The target is a lipocalin-like domain-containing protein from Chitinophagaceae.

Target sequence: MKRTASLRYSLIGLTAMTLVFSCTKDKDDLKKPADRILGVWNIVKETEVTYNKTTGAYKDSSSVDIPQGLFTIDFRSNGNVYTRISENGQIALDTFRYELENESLLLIDGDEYIINKFTNDHLITTDYYDDNTSNVKHTLEFKK

Starting minibinder: QDEEEIEELRRLLIMLFRLLFAMRSGSSGSSSDAKKKKKKMRREAFRELRELIKALQEIEEEEEEQ

Backbone model:
Amino acid sequence: MKRTASLRYSLIGLTAMTLVFSCTKDKDDLKKPADRILGVWNIVKETEVTYNKTTGAYKDSSSVDIPQGLFTIDFRSNGNVYTRISENGQIALDTFRYELENESLLLIDGDEYIINKFTNDHLITTDYYDDNTSNVKHTLEFKK
Amino acid sequence: QDEEEIEELRRLLIMLFRLLFAMRSGSSGSSSDAKKKKKKMRREAFRELRELIKALQEIEEEEEEQ
């Protein structure tokens, strides 16, 4: 038994595909990097991975999801980035200079953050740290 | 259980203030030692925040398992 729903889905799919082309192109256009970075981003996840300094072998990893609104960062066209930590009515603010070098590198206060993902609303960065025994990969995930 | 949650929220607030100060304490940006200290303090601040969030999640899991 063939349902009329099956035929209706085929016809609706054809129509929806046409309409979706018009809408999604306007909605999903990727901004230029300098415009894409602007605005308020939530830091939503922090990850640390450690590797043996001599062999390069994986040692350990840890991560945490950060509640939205707790830690935000606001990149502005004046070349400043404004960090905000807000909890239970208390607010802590700071300001740094930033530079965006293509889609590959973000500099904040002279510290280098490698860009792994960068869309209009999703940014993933990595920076590296060494201690006596380990190389450390530190990853931050930002969402608008 | 409410008292313990309130204490954990207080610690989170204090840690967030310390996170901000850790990021700012690299005041002399011309020295490579100052940059290393700033980066180390920032990493330690994030590590402490991670531990605090995990502790709060542990409390919530214990309440659900009851």
């Amino acid at each position: 038994m063939k349902r009329t729903a099956s035929l209706r889905y085929s016809l609706i799919g054809l129509t929806a595909m046409t309409l979706v082309f018009s809408c999604t192109k306007d909605k999903d256009d990727l901004k230029k990097p300098a415009d894409r970075i602007l605005g308020v981003w939530n830091i939503v996840k922090e990850t640390e991975v450690t590797y043996n300094k001599t062999t390069g072998a994986y040692k350990d990893s840890s991560s945490v999801d950060i509640p939205q609104g707790l830690f935000t960062i606001d990149f502005r066209s004046n070349g400043n980035v404004y960090t905000r930590i807000s909890e239970n009515g208390q607010i802590a603010l700071d300001t740094f200079r930033y530079e965006l070098e293509n889609e590959s590198l973000l500099l904040i206060d002279g510290d280098e953050y490698i860009i792994n993902k960068f869309t209009n609303d999703h940014l993933i960065t990595t920076d590296y740290y060494d201690d006596n025994t380990s190389n450390v990969k530190h990853t931050l995930e930002f969402k608008k | 259980q409410d008292e313990e949650e309130i204490e954990e929220l207080r610690r989170l607030l204090i840690m967030l203030f310390r996170l901000l100060f850790a990021m700012r304490s690299g005041s002399s940006g011309s020295s490579s030692d100052a940059k290393k200290k700033k980066k180390k303090m920032r990493r330690e601040a994030f590590r402490e925040l991670r531990e605090l969030i995990k502790a709060l999640q542990e409390i919530e899991e214990e309440e659900e398992e009851q």

Every structure and effect described here was computed, and none has been confirmed by experiment.

## Step 1: Arg42Thr

The Arg42Thr variant was predicted to bind more weakly than the starting design. The swap removed a positive charge from the binder's second helix, but neither version could be placed reliably on the target, so contacts offered no explanation. It was dropped.

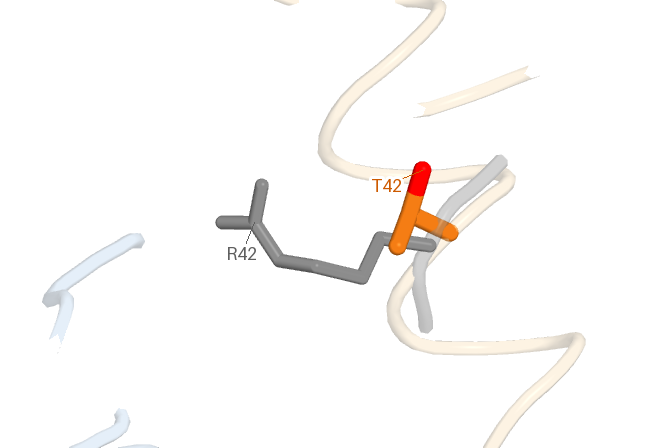
Arg42Thr, old binder overlaid on the new pose, in the colours used throughout: old side chain gray, new orange, and target residues blue (none close enough here). Each close-up shows one of several predicted models, with close polar atoms joined by dashes; the text counts only contacts that most of the models share.

## Step 2: Leu20Asp, Arg47Pro

Leu20Asp with Arg47Pro was a probable impairment and was discarded. The binding pose remained uncertain. In general, aspartate is a poor helix former and proline disrupts helical hydrogen bonding, so either helix may have suffered.

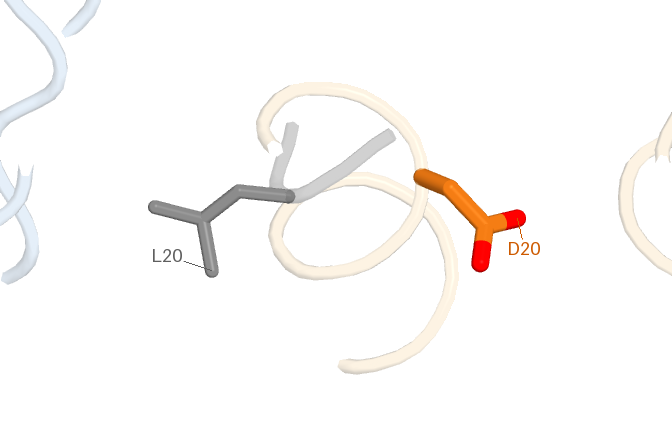
Leu20Asp, old binder overlaid on the new pose, with no target residue close enough to draw.

## Step 3: Leu16Ile, Arg50Glu

With Leu16Ile and Arg50Glu in place, predicted binding was weaker. One swap reshaped a hydrophobic side chain in the first helix and the other reversed a charge in the second. Without a trustworthy pose, neither could be blamed, and both were dropped.

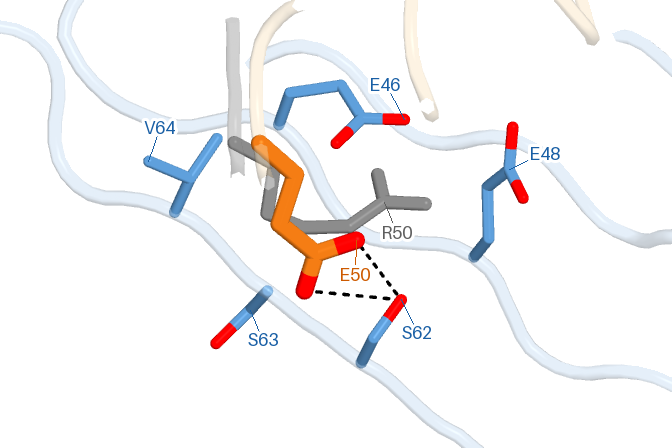
Arg50Glu with target Glu46, Glu48, Ser62, Ser63 and Val64.

## Step 4: Arg43Lys

Modelled binding under Arg43Lys was impaired. This second-helix swap kept the charge but gave up arginine's broad hydrogen-bonding tip. Placement was still too uncertain to say whether that mattered, and the arginine stayed.

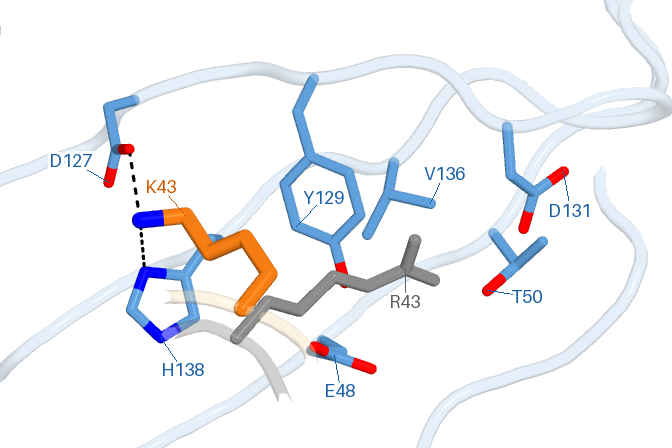
Arg43Lys with target residues including Glu48, Asp127, Tyr129 and Asp131.

## Step 5: Leu13Trp, Leu49Gln

The variant carrying Leu13Trp and Leu49Gln was predicted to lower affinity. It added bulk to the first helix and polarity to the second, again with no dependable contacts to interpret. The starting sequence remained the best design so far.

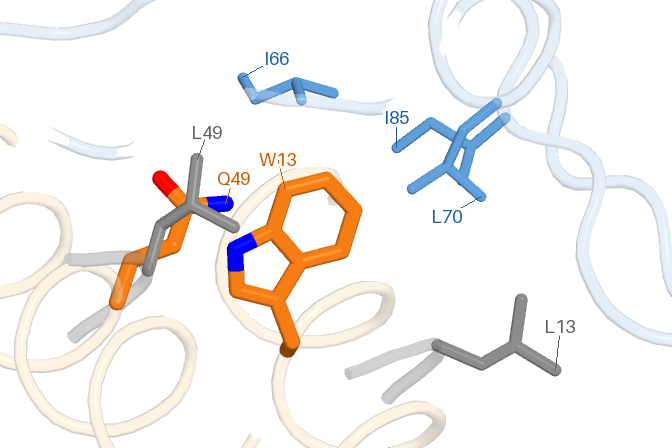
Leu13Trp and Leu49Gln, old binder overlaid on the new pose, with target Ile66, Leu70 and Ile85.

## Step 6: Phe46Trp

Phe46Trp was a probable improvement and was kept. A credible pose now emerged, with the tryptophan on the second helix resting against target Glu46, Phe71, His138 and Leu140. Its larger ring system plausibly filled this patch of the target's strands well enough to anchor the binder.

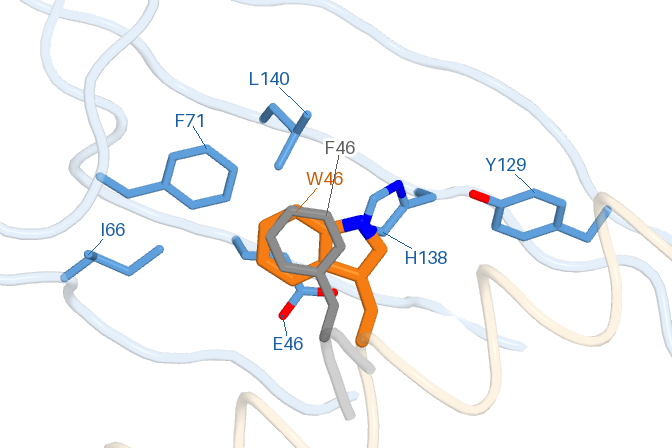
Phe46Trp with target residues including Glu46, Phe71, His138 and Leu140.

## Step 7: Ile14Phe, Phe21Leu

With Ile14Phe and Phe21Leu in the first helix, predicted binding was stronger, and both were carried forward. Ile14 had touched target Ile85 and Gln90; phenylalanine extended that reach to Glu87, Ile91 and Ala92. Binder position 21 kept target Phe96 but traded Thr83 and Asp94 for Phe71 and Ile85, more natural partners for a hydrophobic side chain. Either change could have helped, evidently enough to offset binder Lys38 losing its salt bridges to target Asp109 and Asp111.

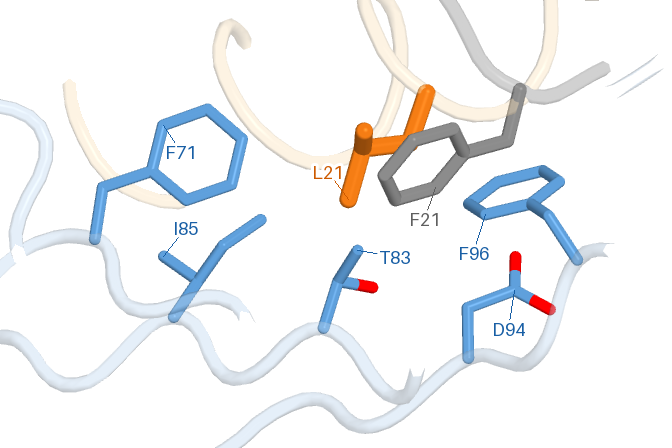
Phe21Leu with target Phe71, Thr83, Ile85, Asp94 and Phe96.

## Step 8: Ser25Tyr, Ile53Arg

Modelled binding under Ser25Tyr and Ile53Arg was impaired, so neither was kept. Ser25, in the binder's loop, had hydrogen-bonded to target Asp111, whereas tyrosine found no lasting partner. Arg53 retained isoleucine's contact with target Val64 and added Pro67. However, the pose shifted, separating binder Leu21 from target Phe71 and the binder's Gly26 backbone from target Asp109. The bulkier side chains may have unsettled the fit.

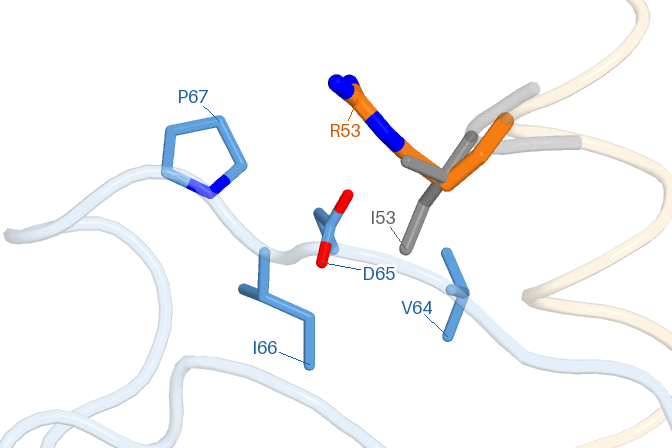
Ile53Arg with target Val64, Asp65, Ile66 and Pro67.

## Step 9: Ser25Lys, Arg50Lys

The Ser25Lys and Arg50Lys variant was predicted to lower affinity and was dropped. Lys25 exchanged the hydrogen bond to target Asp111 for a salt bridge to Asp94 and contact with Phe96. On the second helix, Arg50 had bridged target Glu46 and Glu48 and hydrogen-bonded to Ser62; of these polar links, lysine kept only Glu46. Arginine's forked tip may suit neighbouring carboxylates better, though the swap was not tested alone.

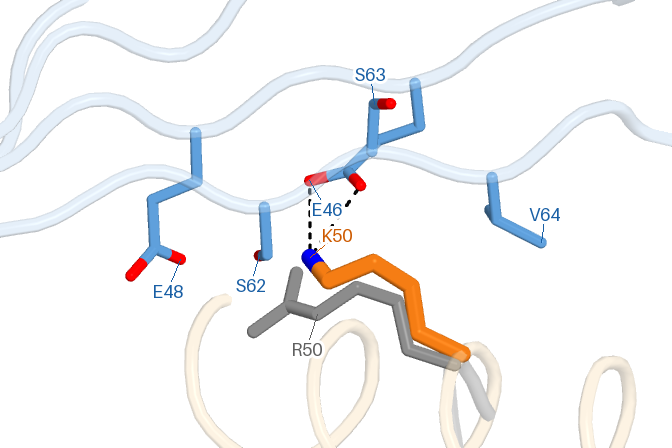
Arg50Lys, old binder overlaid on the new pose, with target Glu46, Glu48 and Ser62 to Val64.

## Step 10: Phe17Ile, Leu21Val

Phe17Ile with Leu21Val was a probable wash and was not adopted. Ile17 still met target Leu70, Phe71 and Ile85, while Val21 kept Phe71, Ile85 and Phe96 and added Asp94. This hydrophobic surface apparently tolerated smaller nonpolar side chains.

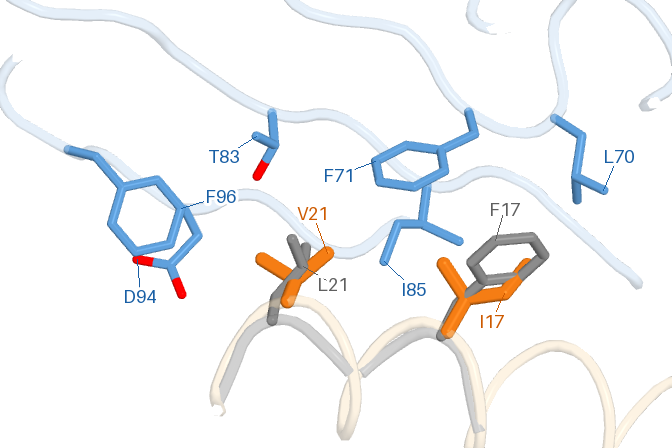
Phe17Ile and Leu21Val with target residues including Leu70, Phe71, Ile85 and Phe96.

## Step 11: Arg11Asn, Leu13Met, Arg18Leu, Arg50Lys

With Arg11Asn, Leu13Met, Arg18Leu and Arg50Lys in place, predicted binding was weaker, and all were discarded. Asn11 hydrogen-bonded to target Asn88 and Gln90, which arginine had only grazed. Met13 added target Leu70 to its Glu87 contact, and position 18 stayed against target Ala92. Lys50 again lost the bridge to target Glu48, making it a suspect, although binder Leu21 also slipped off target Phe71.

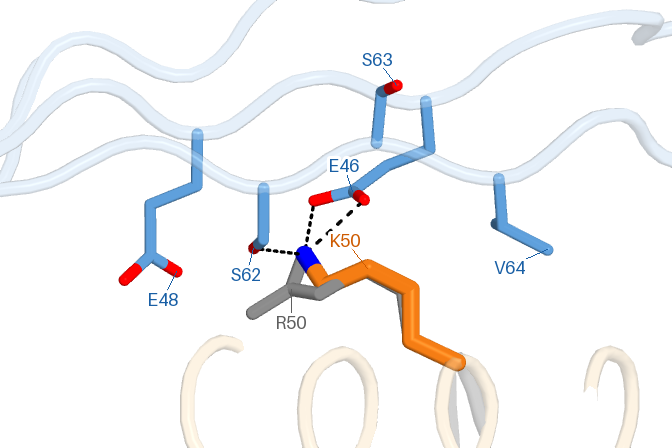
Arg50Lys with target Glu46, Glu48, Ser62, Ser63 and Val64.

## Step 12: Glu7Tyr, Arg18Trp

Modelled binding under Glu7Tyr and Arg18Trp was impaired, and the pair was dropped. Glu7 had brushed target Asn88 and Arg18 had rested on Ala92, but neither new ring made a steady contact. Meanwhile, binder Phe14 lost target Ile85, Glu87 and Ile91, suggesting that the added bulk disturbed the first helix's seating.

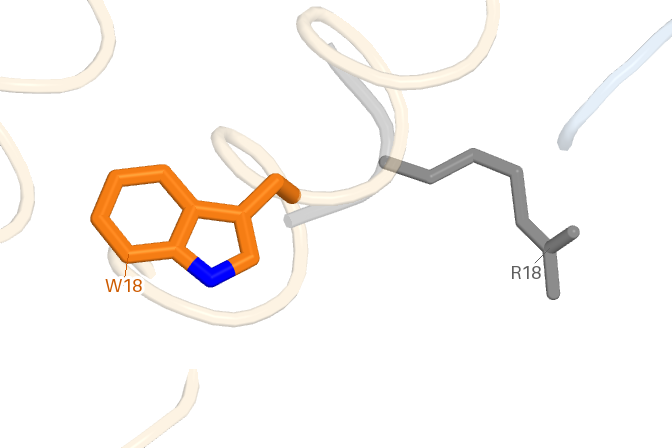
Arg18Trp, old binder overlaid on the new pose, with no target residue close enough to draw.

## Step 13: Arg11Asp, Met15Glu, Arg24Ile, Lys38Arg

The variant combining Arg11Asp, Met15Glu, Arg24Ile and Lys38Arg was predicted to enhance affinity and became the best design so far. Asp11 turned a glancing approach to target Asn88 and Gln90 into hydrogen bonds, as asparagine had in the unsuccessful step 11. Ile24 stayed on target Phe96 but gave up arginine's Asp94 salt bridge and Asp109 contact. Binder positions 15 and 38 had no steady partners before or after. Short polar and nonpolar side chains may have suited positions 11 and 24 respectively, but no swap could be credited alone.

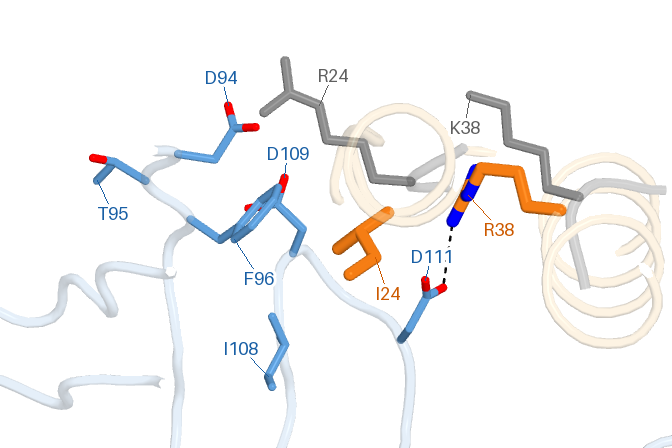
Arg24Ile and Lys38Arg with target residues including Asp94, Phe96, Asp109 and Asp111.

## Step 14: Arg10Lys, Met23Ala

Arg10Lys with Met23Ala was a probable improvement, and both were kept. Lys10 remained against target Glu87 and Asn88 but lost arginine's salt bridge to Glu87, while position 23 had no stable contact either way. These changes did not explain the gain. The first helix may have settled better, since binder Glu7 now hydrogen-bonded to target Asn88, and binder Leu20 and Ser25 reached target Phe71 and Phe96, respectively.

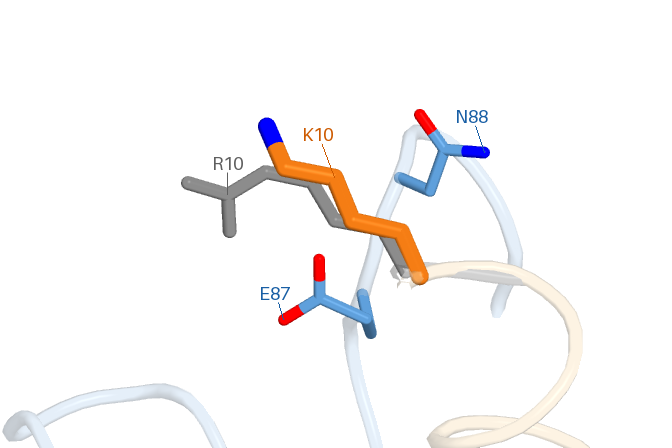
Arg10Lys with target Glu87 and Asn88.

## Step 15: Ile53Leu

With Ile53Leu in place, predicted binding was about the same, so isoleucine stayed. Both side chains lay against target Val64, which seemed indifferent to where their hydrophobic neighbour branched.

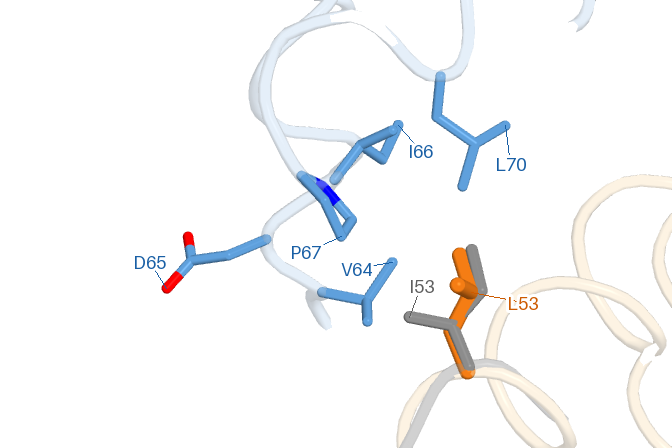
Ile53Leu with target Val64 to Pro67 and Leu70.

## Step 16: Phe17Gly

Modelled binding under Phe17Gly was preserved, and the swap was not adopted. The ring had covered target Leu70, Phe71 and Ile85, while glycine only skimmed the latter two. Binder Leu13 picked up target Leu70, but other packing was lost, so the contacts did not fully explain the tolerance. A well-connected side chain can still be dispensable.

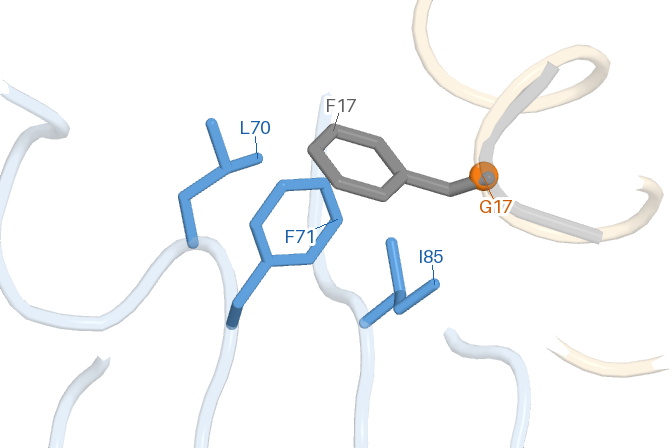
Phe17Gly with target Leu70, Phe71 and Ile85.

## Step 17: Leu21Val, Arg42Glu

The Leu21Val and Arg42Glu variant was predicted to lower affinity sharply and was rejected. Val21 kept most of leucine's partners, trading target Thr83 for Asp94. Arg42 had formed salt bridges with target Asp111 and Asp127 and a hydrogen bond with Tyr113; glutamate instead put a negative charge beside those aspartates. Since Leu21Val had been tolerated in step 10, albeit with a different companion swap, repulsion was the likelier cause.

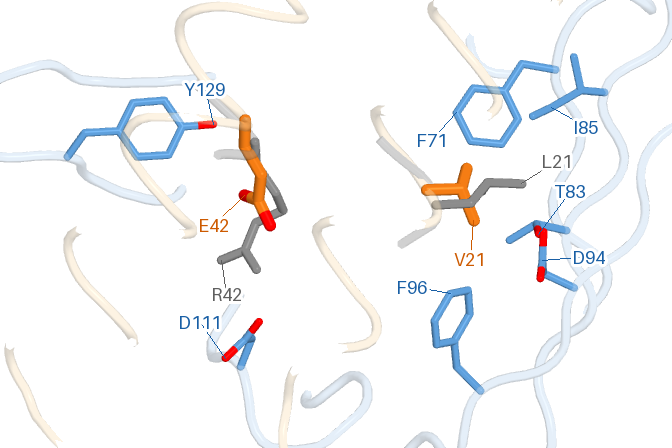
Leu21Val and Arg42Glu with target residues including Phe71, Ile85, Phe96 and Asp111.

## Step 18: Ser25Arg, Leu49Ile

Ser25Arg with Leu49Ile was a probable wash and was not kept. Arg25 retained serine's contact with target Phe96 and added a salt bridge to Asp94, while position 49 lacked a steady partner in both forms. The exposed new bridge may have been worth little against competing water.

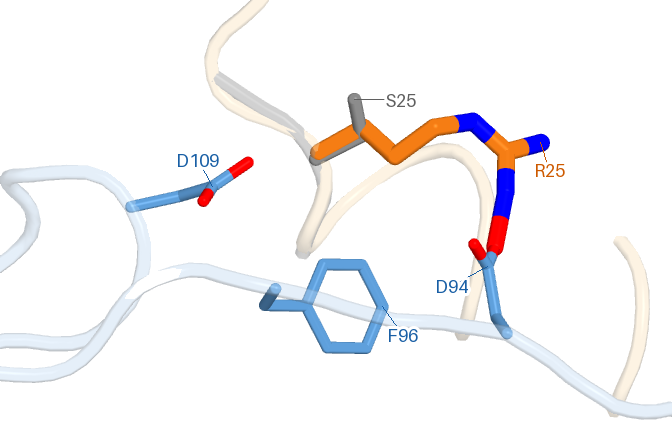
Ser25Arg with target Asp94, Phe96 and Asp109.

## What the target wants

The best design overall came from step 14, with a confidently modelled interface and far better predicted binding than the start.

Final sequence: QDEEEIEELKDLLFELFRLLLAAISGSSGSSSDAKKKRKKMRREAWRELRELIKALQEIEEEEEEQ

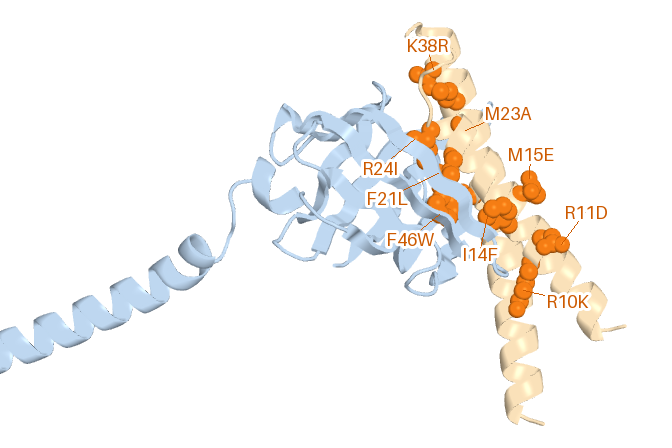
The final complex, target pale blue and binder pale orange, with side chains that differ from the start as orange spheres.

The predictions favored tryptophan at binder position 46, against target Phe71, His138 and Leu140; this was the only gain traced to a single swap. Around it, they favored positive charge facing the target's acidic residues: Arg42 at Asp111 and Asp127, Arg43 and Arg47 at Glu48, and Arg50 at Glu46 and Glu48.

On the first helix, they favored nonpolar Phe14, Leu21 and Ile24 over the target surface formed by Phe71, Ile85, Ala92 and Phe96, with Asp11 hydrogen-bonding to target Asn88 and Gln90. Binder position 17 was forgiving, and position 53 accepted isoleucine or leucine.

Above all, the predictions argued against negative charge at binder position 42. More tentatively, because these swaps came in groups, they disfavored lysine at 50 and large rings at 7, 18 and 25.